Biochemist: The target is the phosphate ABC transporter substrate-binding protein from a Gammaproteobacteria bacterium.

Target sequence: MKKLRRNIVLMLGLWLGSISVQAGTVVVVNASNTAEISTSDIRNIFLAKTKTFSNGDPVIPVNKPIDDSVRSLFEQNILNKSAAQLKSYWSKLVFTGKAVPPRESETDEDVLKAIRKDPRAIGYIDEANLDETVRVAISF

Starting minibinder sequence: DDDDFDDDFNFDEYPELAEEFLDAFSRFSVKNPDLSLEEFAEAQKVFRRAFRREVRRRRAEAQ

Predicted starting complex, target first:
């Protein structure tokens, strides 16, 4: 009885300690934004290939800083490009006058603030920081 | 209105310099979160003009 209870507690402790909270990452828009948003739409928006949501409304992409881990996941999993590829891409577009780069928000809270202020905004954050003012377009 | 960037300027001669100016603009953007979209776009034009001046300077040095 004693050994069985200790083994159950150890298994629960190992199970709880072995559960990595895999906090997801999410692309978010203003809760009032009802546009359908695919992964392809997001890629085109953040590469400045499209300037509107699928419904024709203007879009304002918001990035995190270059050293942000959520940005690294977004670039890899959504944009399918390395940081070096994106830097070369953007430097050409910006300095030939073809596009303005996405504004950068330092923190997930700053991304949420940008989305609250402007219903055209789209960004990405750690899922743990979601609130009711935004809607999840995709998880990644 | 016309800006100076729409000429036949060969941007591809100095790709590393362009990346340096992009990094500088990125840092500016983070430090100035309250700019309007119009102010942000104007600031980008200022960085673009500074890049062109530096390219012209480097071309002169390479002759």
């Amino acid at each position: 009885m004693k050994k069985l209870r200790r083994n159950i507690v150890l298994m629960l402790g190992l199970w709880l300690g072995s559960i990595s909270v895999q906090a997801g990452t999410v692309v978010v828009v203003n809760a009032s934004n009802t546009a359908e948003i695919s992964t392809s739409d997001i890629r085109n928006i953040f590469l400045a290939k499209t300037k509107t949501f699928s419904n024709g409304d203007p879009v304002i992409p918001v990035n995190k800083p270059i050293d942000d881990s959520v940005r690294s996941l977004f670039e890899q999993n959504i944009l399918n490009k390395s940081a070096a590829q994106l830097k070369s891409y953007w430097s050409k577009l910006v300095f030939t006058g073809k596009a303005v780069p996405p504004r950068e928000s330092e923190t997930d809270e700053d991304v949420l603030k940008a989305i609250r202020k402007d219903p055209r905004a789209i960004g990405y954050i750690d899922e743990a920081n979601l609130d009711e003012t935004v809607r999840v377009a995709i998880s990644f | 209105d016309d800006d100076d960037f729409d000429d036949d300027f060969n941007f591809d001669e100095y790709p590393e310099l362009a990346e340096e100016f992009l990094d500088a603009f990125s840092r500016f953007s983070v430090k100035n979160p309250d700019l309007s979209l119009e102010e942000f776009a104007e600031a980008q034009k200022v960085f673009r003009r500074a890049f062109r001046r530096e390219v012209r300077r480097r071309r002169a040095e390479a002759q």

Structural biologist: The structures here, like every gain, loss or lack of change, are computed estimates rather than measurements.

Biochemist: What does F11A/F51L do to the binder?

Structural biologist: It is predicted to be harmful. F11 in helix 1 and F51 in helix 2 both rest against the target's F95, and F11 also meets T96. With the smaller side chains, no reliable binding pose emerges. Lost aromatic packing is a plausible cause, though either replacement could be responsible.

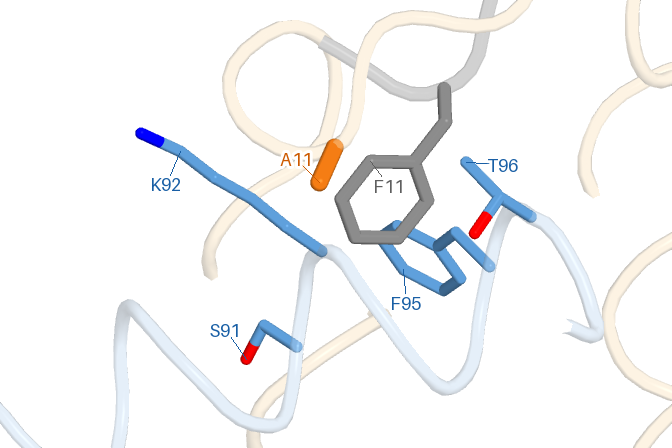
F11A beside target S91, K92, F95 and T96, with the old side chain gray, the new one orange and target residues blue. Dashes in these pictures mark polar contacts in a single prediction; the discussion ignores those that don't recur across predictions.

Biochemist: How about A18G, in helix 1?

Structural biologist: The calculation disfavors it. A18 only grazes the target's S91 and F95, yet with glycine the placement becomes uncertain. Glycine's flexibility may weaken the helix.

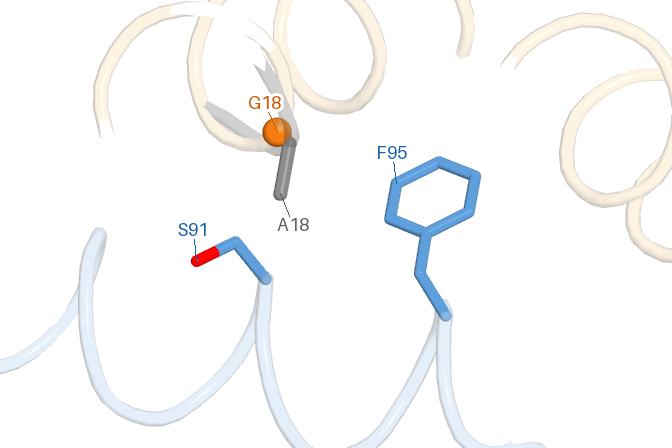
A18G near target S91 and F95.

Biochemist: And a large residue there, A18Y?

Structural biologist: That is expected to reduce affinity, again without a dependable pose. Tyrosine may be too bulky for the space beside target S91 and F95, so alanine perhaps offers both a good fit and helix stability.

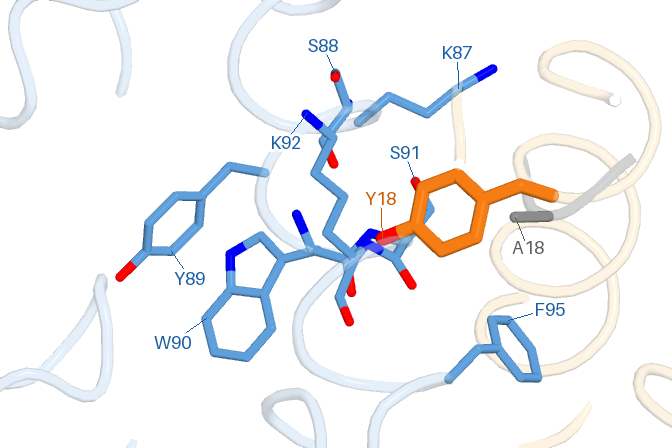
A18Y laid onto the incumbent's pose, with target K87, S88, W90, S91, K92 and F95.

Biochemist: What happens with F21I/L37M, one replacement in each helix?

Structural biologist: The pair is predicted to be very harmful. In the incumbent, F21 lies against the target's F95 and L37 against I60, whereas the variant cannot be placed reliably. Isoleucine may be a poor substitute for a flat ring, but its effect is not separable from the methionine's.

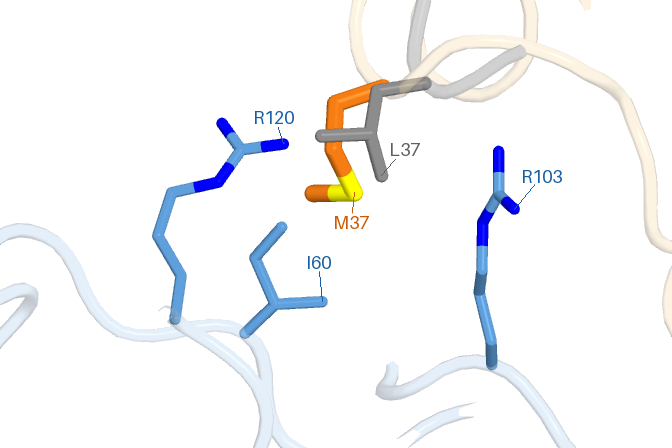
L37M with target I60, R103 and R120.

Biochemist: What about S26A/R48Y?

Structural biologist: It is disfavored by the calculation. S26 in helix 1 hydrogen-bonds to target E104, and R48 in helix 2 leans on F95 and G97. Alanine lacks the hydroxyl and tyrosine is stiffer than arginine; either might explain why no convincing pose remains.

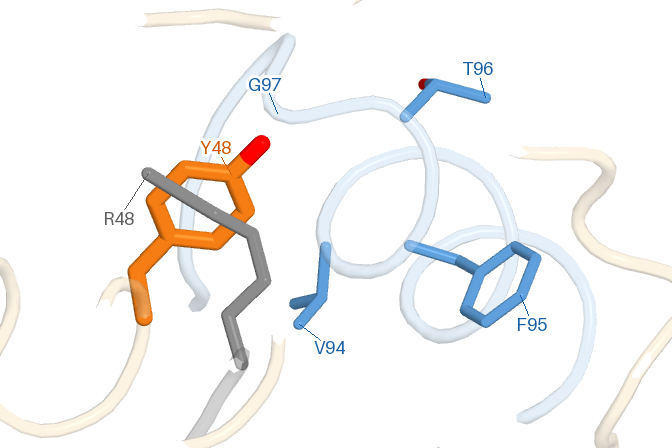
R48Y beside target V94, F95, T96 and G97.

Biochemist: Suppose the binder takes L37K.

Structural biologist: Affinity is expected to fall. Leucine contacts the target's I60, while the lysine variant has no well-defined placement. Target R103 and R120 are nearby, so another positive charge may be unwelcome.

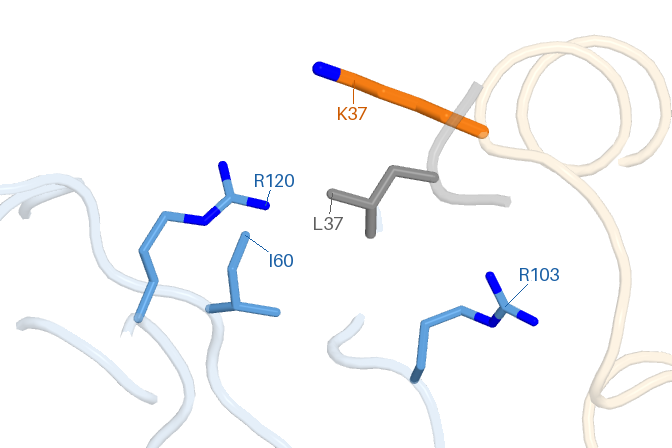
L37K with target I60, R103 and R120.

Biochemist: How does V30Y fare, late in helix 1?

Structural biologist: The prediction is that it is harmful. Valine sits against the target's E104 and E106, and with tyrosine the pose is uncertain. A bulky, rigid ring may fit poorly between those acidic side chains.

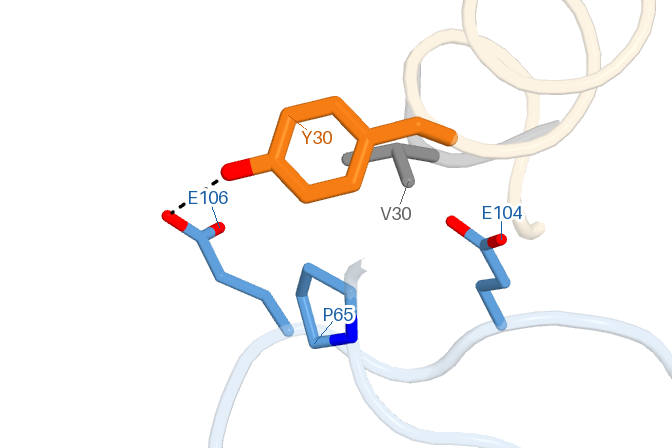
V30Y near target P65, E104 and E106.

Biochemist: What comes of F5E/V30R?

Structural biologist: It is expected to enhance affinity greatly, and becomes the incumbent. R30 keeps valine's packing on target E104 and E106, forms salt bridges with both and reaches P65. Loop residue F5 only brushes target T96, and E5 has no lasting contact. Elsewhere, binder D34 gains a salt bridge to K117, while binder F11 leaves F95. Charge pairing by R30 is the likeliest explanation, although neither replacement is assessed alone.

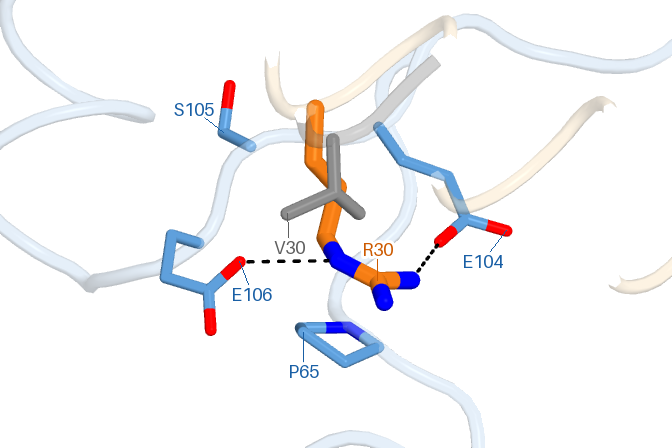
V30R with target P65, E104, S105 and E106.

Biochemist: On that background, what does F47H do in helix 2?

Structural biologist: The calculation strongly disfavors it, giving no trustworthy pose. F47 has only a glancing contact with target F95, so the interface does not explain this. Perhaps the ring supports the binder's own fold.

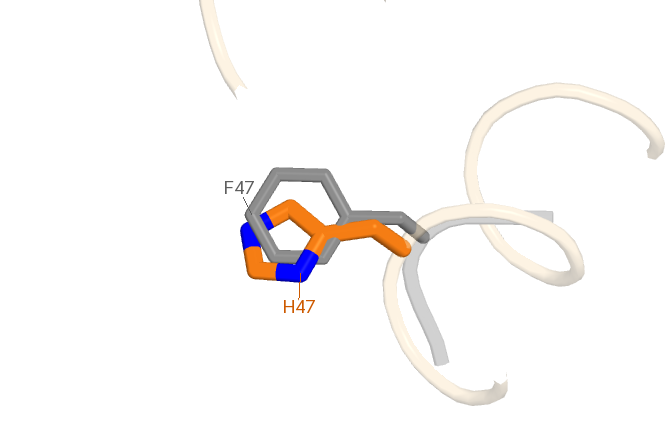
F47H, with no target residue close enough to be drawn.

Biochemist: And L37Q/F47Y, both in helix 2?

Structural biologist: This pair is predicted to be helpful and is carried forward. L37 by now only skims the target's I60, R103 and R120, whereas Q37 packs against I60 and hydrogen-bonds to R103. The backbone of binder P33 also gains a bond to R103. Y47, like F47, hardly meets F95. A neutral amide seems suited to the arginine-rich surroundings, but the tyrosine may contribute too.

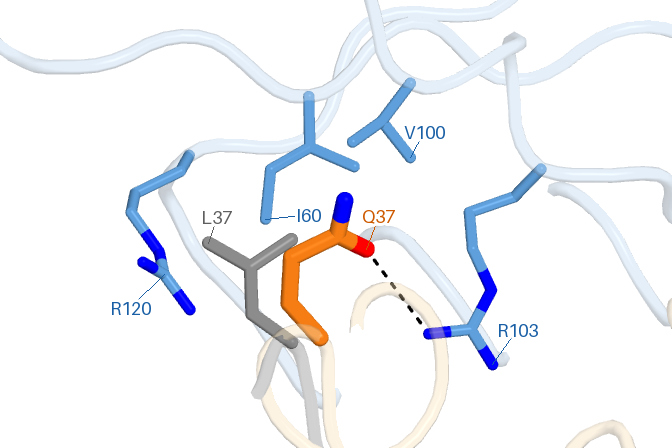
L37Q with target I60, V100, R103 and R120.

Biochemist: What is the outcome for F11A/E19I, in helix 1?

Structural biologist: It is expected to reduce affinity. F11 now lies on target S91 and K92, while alanine just grazes K92 and T96. E19 rests on K87, but isoleucine makes only faint contact with K87 and S91 and lacks the complementary charge. Binder Q37 also loses its bond to R103. Thinner packing at either position could be the cause.

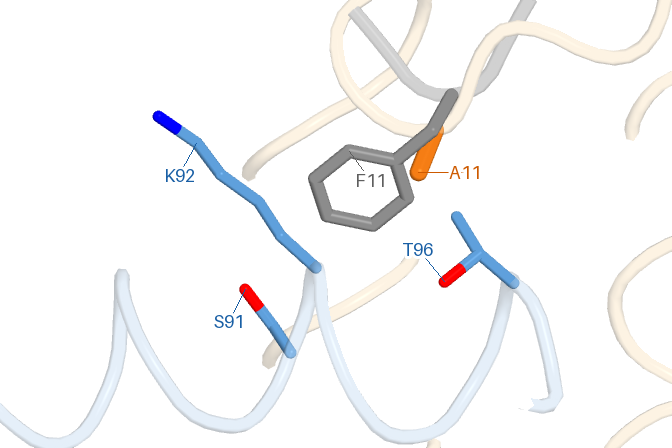
F11A with target S91, K92 and T96.

Biochemist: What about F40H, in helix 2?

Structural biologist: It is predicted to be harmless, with no clear benefit, so the incumbent stays. Phenylalanine covers target V100 and R103; histidine keeps R103 and hydrogen-bonds to the backbone of P101. Binder L22, S36 and A41 gain contacts with P101, R103 and V100 respectively, but the D34 salt bridge to K117 and the Q37 bond to R103 disappear. The gains and losses appear to cancel.

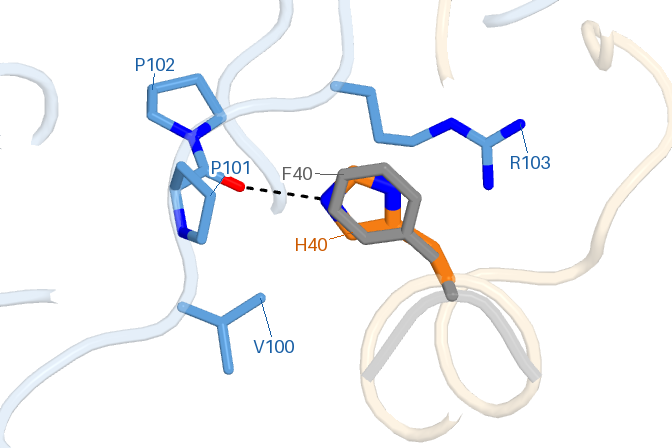
F40H among target V100, P101, P102 and R103.

Biochemist: How does F51M compare?

Structural biologist: A large drop in affinity is expected. Methionine still contacts target F95, but the interface shifts. Binder F21 moves from F95 to V94, F11 returns to F95 and S29 packs against E104, while D23 loses its salt bridge to K87 and P33 its bond to R103. The rigid ring may hold an arrangement that a flexible chain cannot.

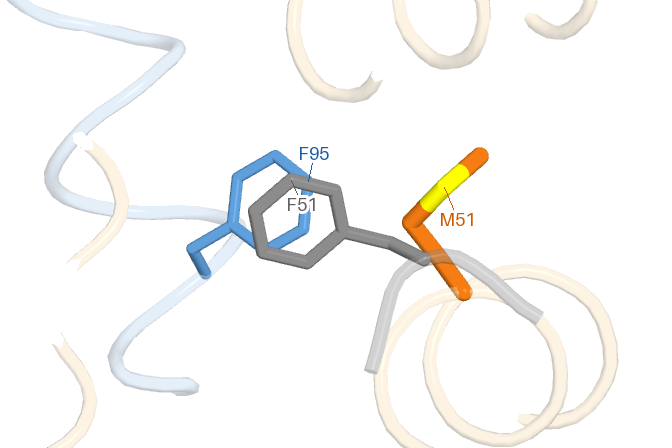
F51M beside target F95.

Biochemist: What does L35H do, in the loop between the helices?

Structural biologist: It is strongly disfavored by the calculation, and no reliable pose is found. L35 hydrogen-bonds to target R103 through its backbone, which histidine could also do. I infer that the leucine side chain helps shape the loop.

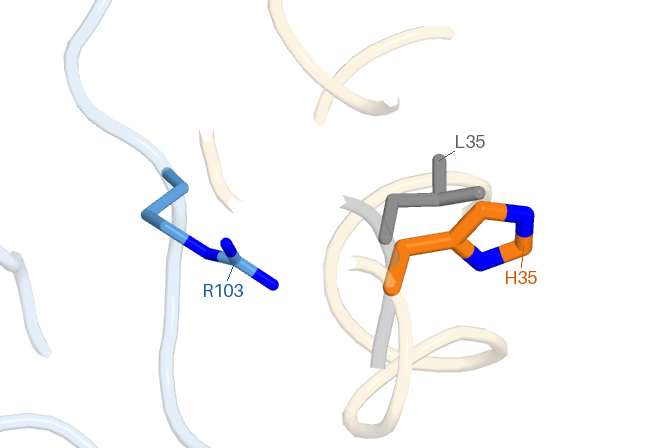
L35H near target R103.

Biochemist: And N32V/L35K, in the same loop?

Structural biologist: That is predicted to be very harmful. N32 makes only marginal contact with target R103 and L35 supplies the backbone bond, while the variant's placement is uncertain. Losing leucine may again disturb the loop, but valine or a positive charge near R103 could also matter.

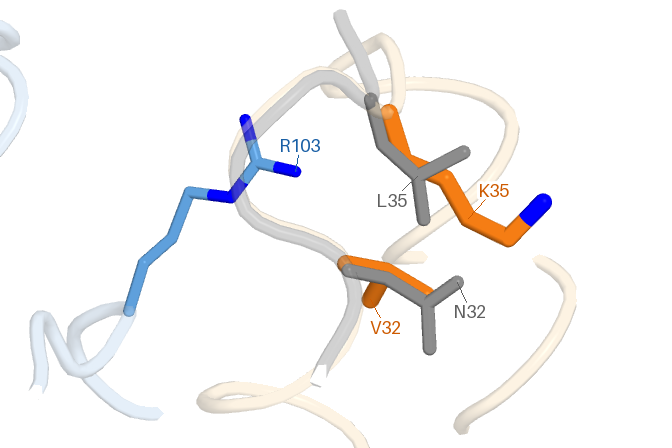
N32V and L35K near target R103.

Biochemist: Where does D34N/Q37M leave things?

Structural biologist: The calculation disfavors it. Loop residue D34 has a backbone hydrogen bond and a salt bridge to target K117, whereas neutral asparagine offers only hydrogen bonding. M37 keeps the packing on I60 but cannot reproduce glutamine's bond to R103. Binder S36 gains a backbone bond to R103, apparently too little to offset the polar losses.

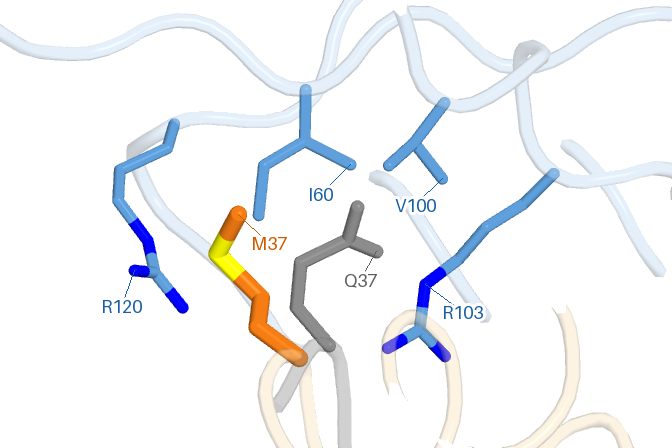
Q37M with target I60, V100, R103 and R120.

Biochemist: What about L22P/Q44I, one in each helix?

Structural biologist: It is expected to reduce affinity sharply. L22 nestles against target W90 and S91, while proline meets K87 instead. I44 retains Q44's packing on V94 and P101 and adds V100, but loses the hydrogen bond to the V94 backbone. Binder F9 and F11 gain contact with F95, and A18 with S91, yet the salt bridges from R30 to E104 and D34 to K117 break. Proline distorting helix 1 is plausible, though its effect is not isolated.

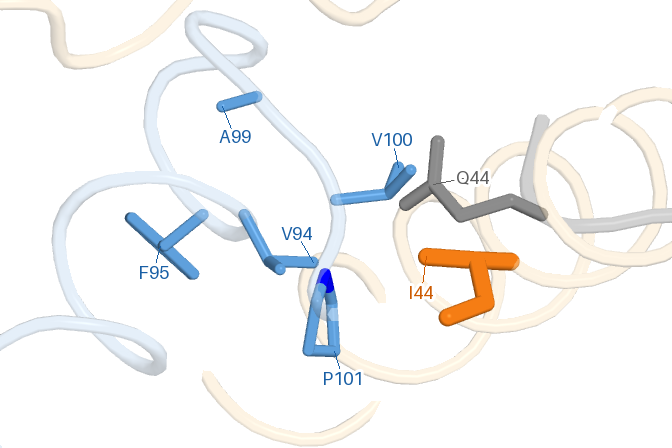
Q44I with target V94, F95, A99, V100 and P101.

Biochemist: How does P15Q turn out, in helix 1?

Structural biologist: It is predicted to be helpful, and becomes the incumbent. Proline has no consistent target contact, but glutamine packs against S88 and hydrogen-bonds to its backbone and to S91. Binder A18 and L22 settle onto F95 and E19 bonds to S88, although Q44 loses its bond to the V94 backbone. The long amide probably suits these serines, and removing proline may also help seat the helix.

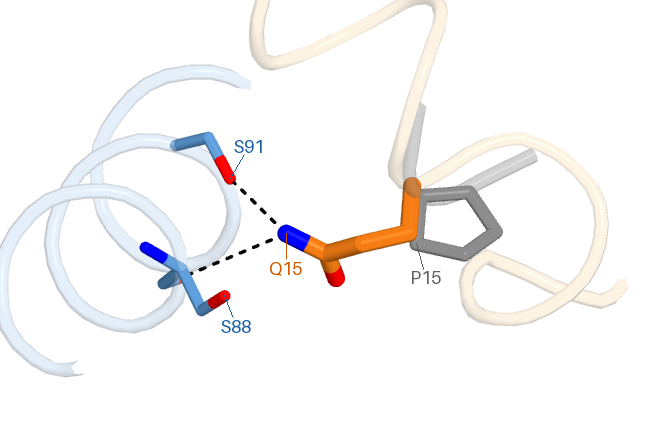
P15Q with target S88 and S91.

Biochemist: What does F11Y/S26T do, in that same helix?

Structural biologist: It is disfavored by the calculation. Y11 preserves phenylalanine's packing on target S91, K92 and T96 and adds hydrogen bonds to S91 and the K92 backbone. T26, however, loses serine's bond to E104 and hardly reaches it. Binder S29 also loses its bond to the E104 backbone, and R30 its packing on P65 and E104. Threonine's extra methyl may unsettle this patch, but tyrosine cannot be cleared.

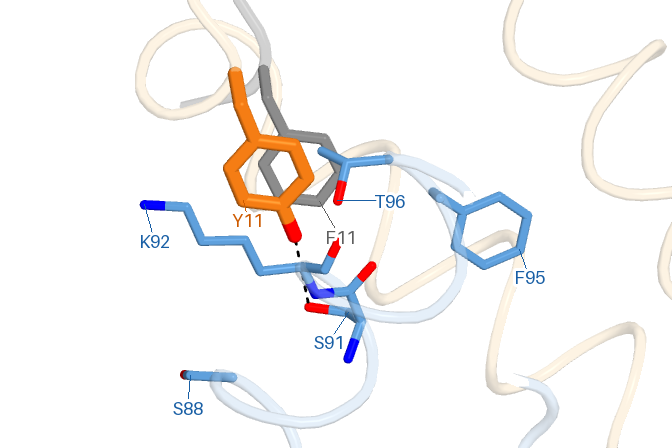
F11Y with target S88, S91, K92, F95 and T96.

Biochemist: Which design is best overall?

Structural biologist: The one carrying F5E/P15Q/V30R/L37Q/F47Y. It has a confidently modelled interface and is strongly favored over the start.

Final sequence: DDDDEDDDFNFDEYQELAEEFLDAFSRFSRKNPDLSQEEFAEAQKVYRRAFRREVRRRRAEAQ

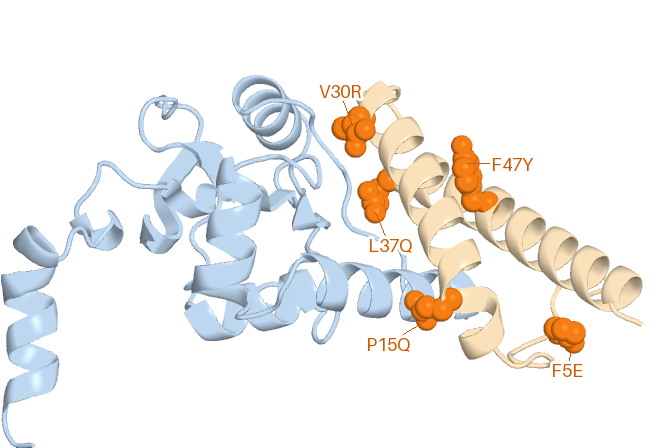
The final complex, with the target pale blue, the binder pale orange and side chains that differ from the start as orange spheres.

Biochemist: So what does this target want from a binder?

Structural biologist: The predictions favor a hydrophobic cluster around target F95, built from the binder's small A18, aromatic F21 and F51, L22 and the long side chain of R48. Binder F11 covers target S91, K92 and T96, while F25 and Q44 meet P101. Position 40, against R103, accepts phenylalanine or histidine.

Around that cluster, they favor matched polar groups: binder R30 for target E104 and E106, S26 and S29 for E104, and acidic D12, D23 and D34 for K92, K87 and K117 respectively. Glutamine suits position 15, facing S88 and S91, and apparently position 37, facing I60 and R103. Leucine at 35 and phenylalanine or tyrosine at 47 seem to support the binder's shape.

The predictions argue against glycine or tyrosine at 18, tyrosine at 30, lysine at 37, histidine at 35 or 47, and methionine at 51. Alanine at 11, proline at 22 and replacements of S26 are also suspect, though each appears only alongside another replacement.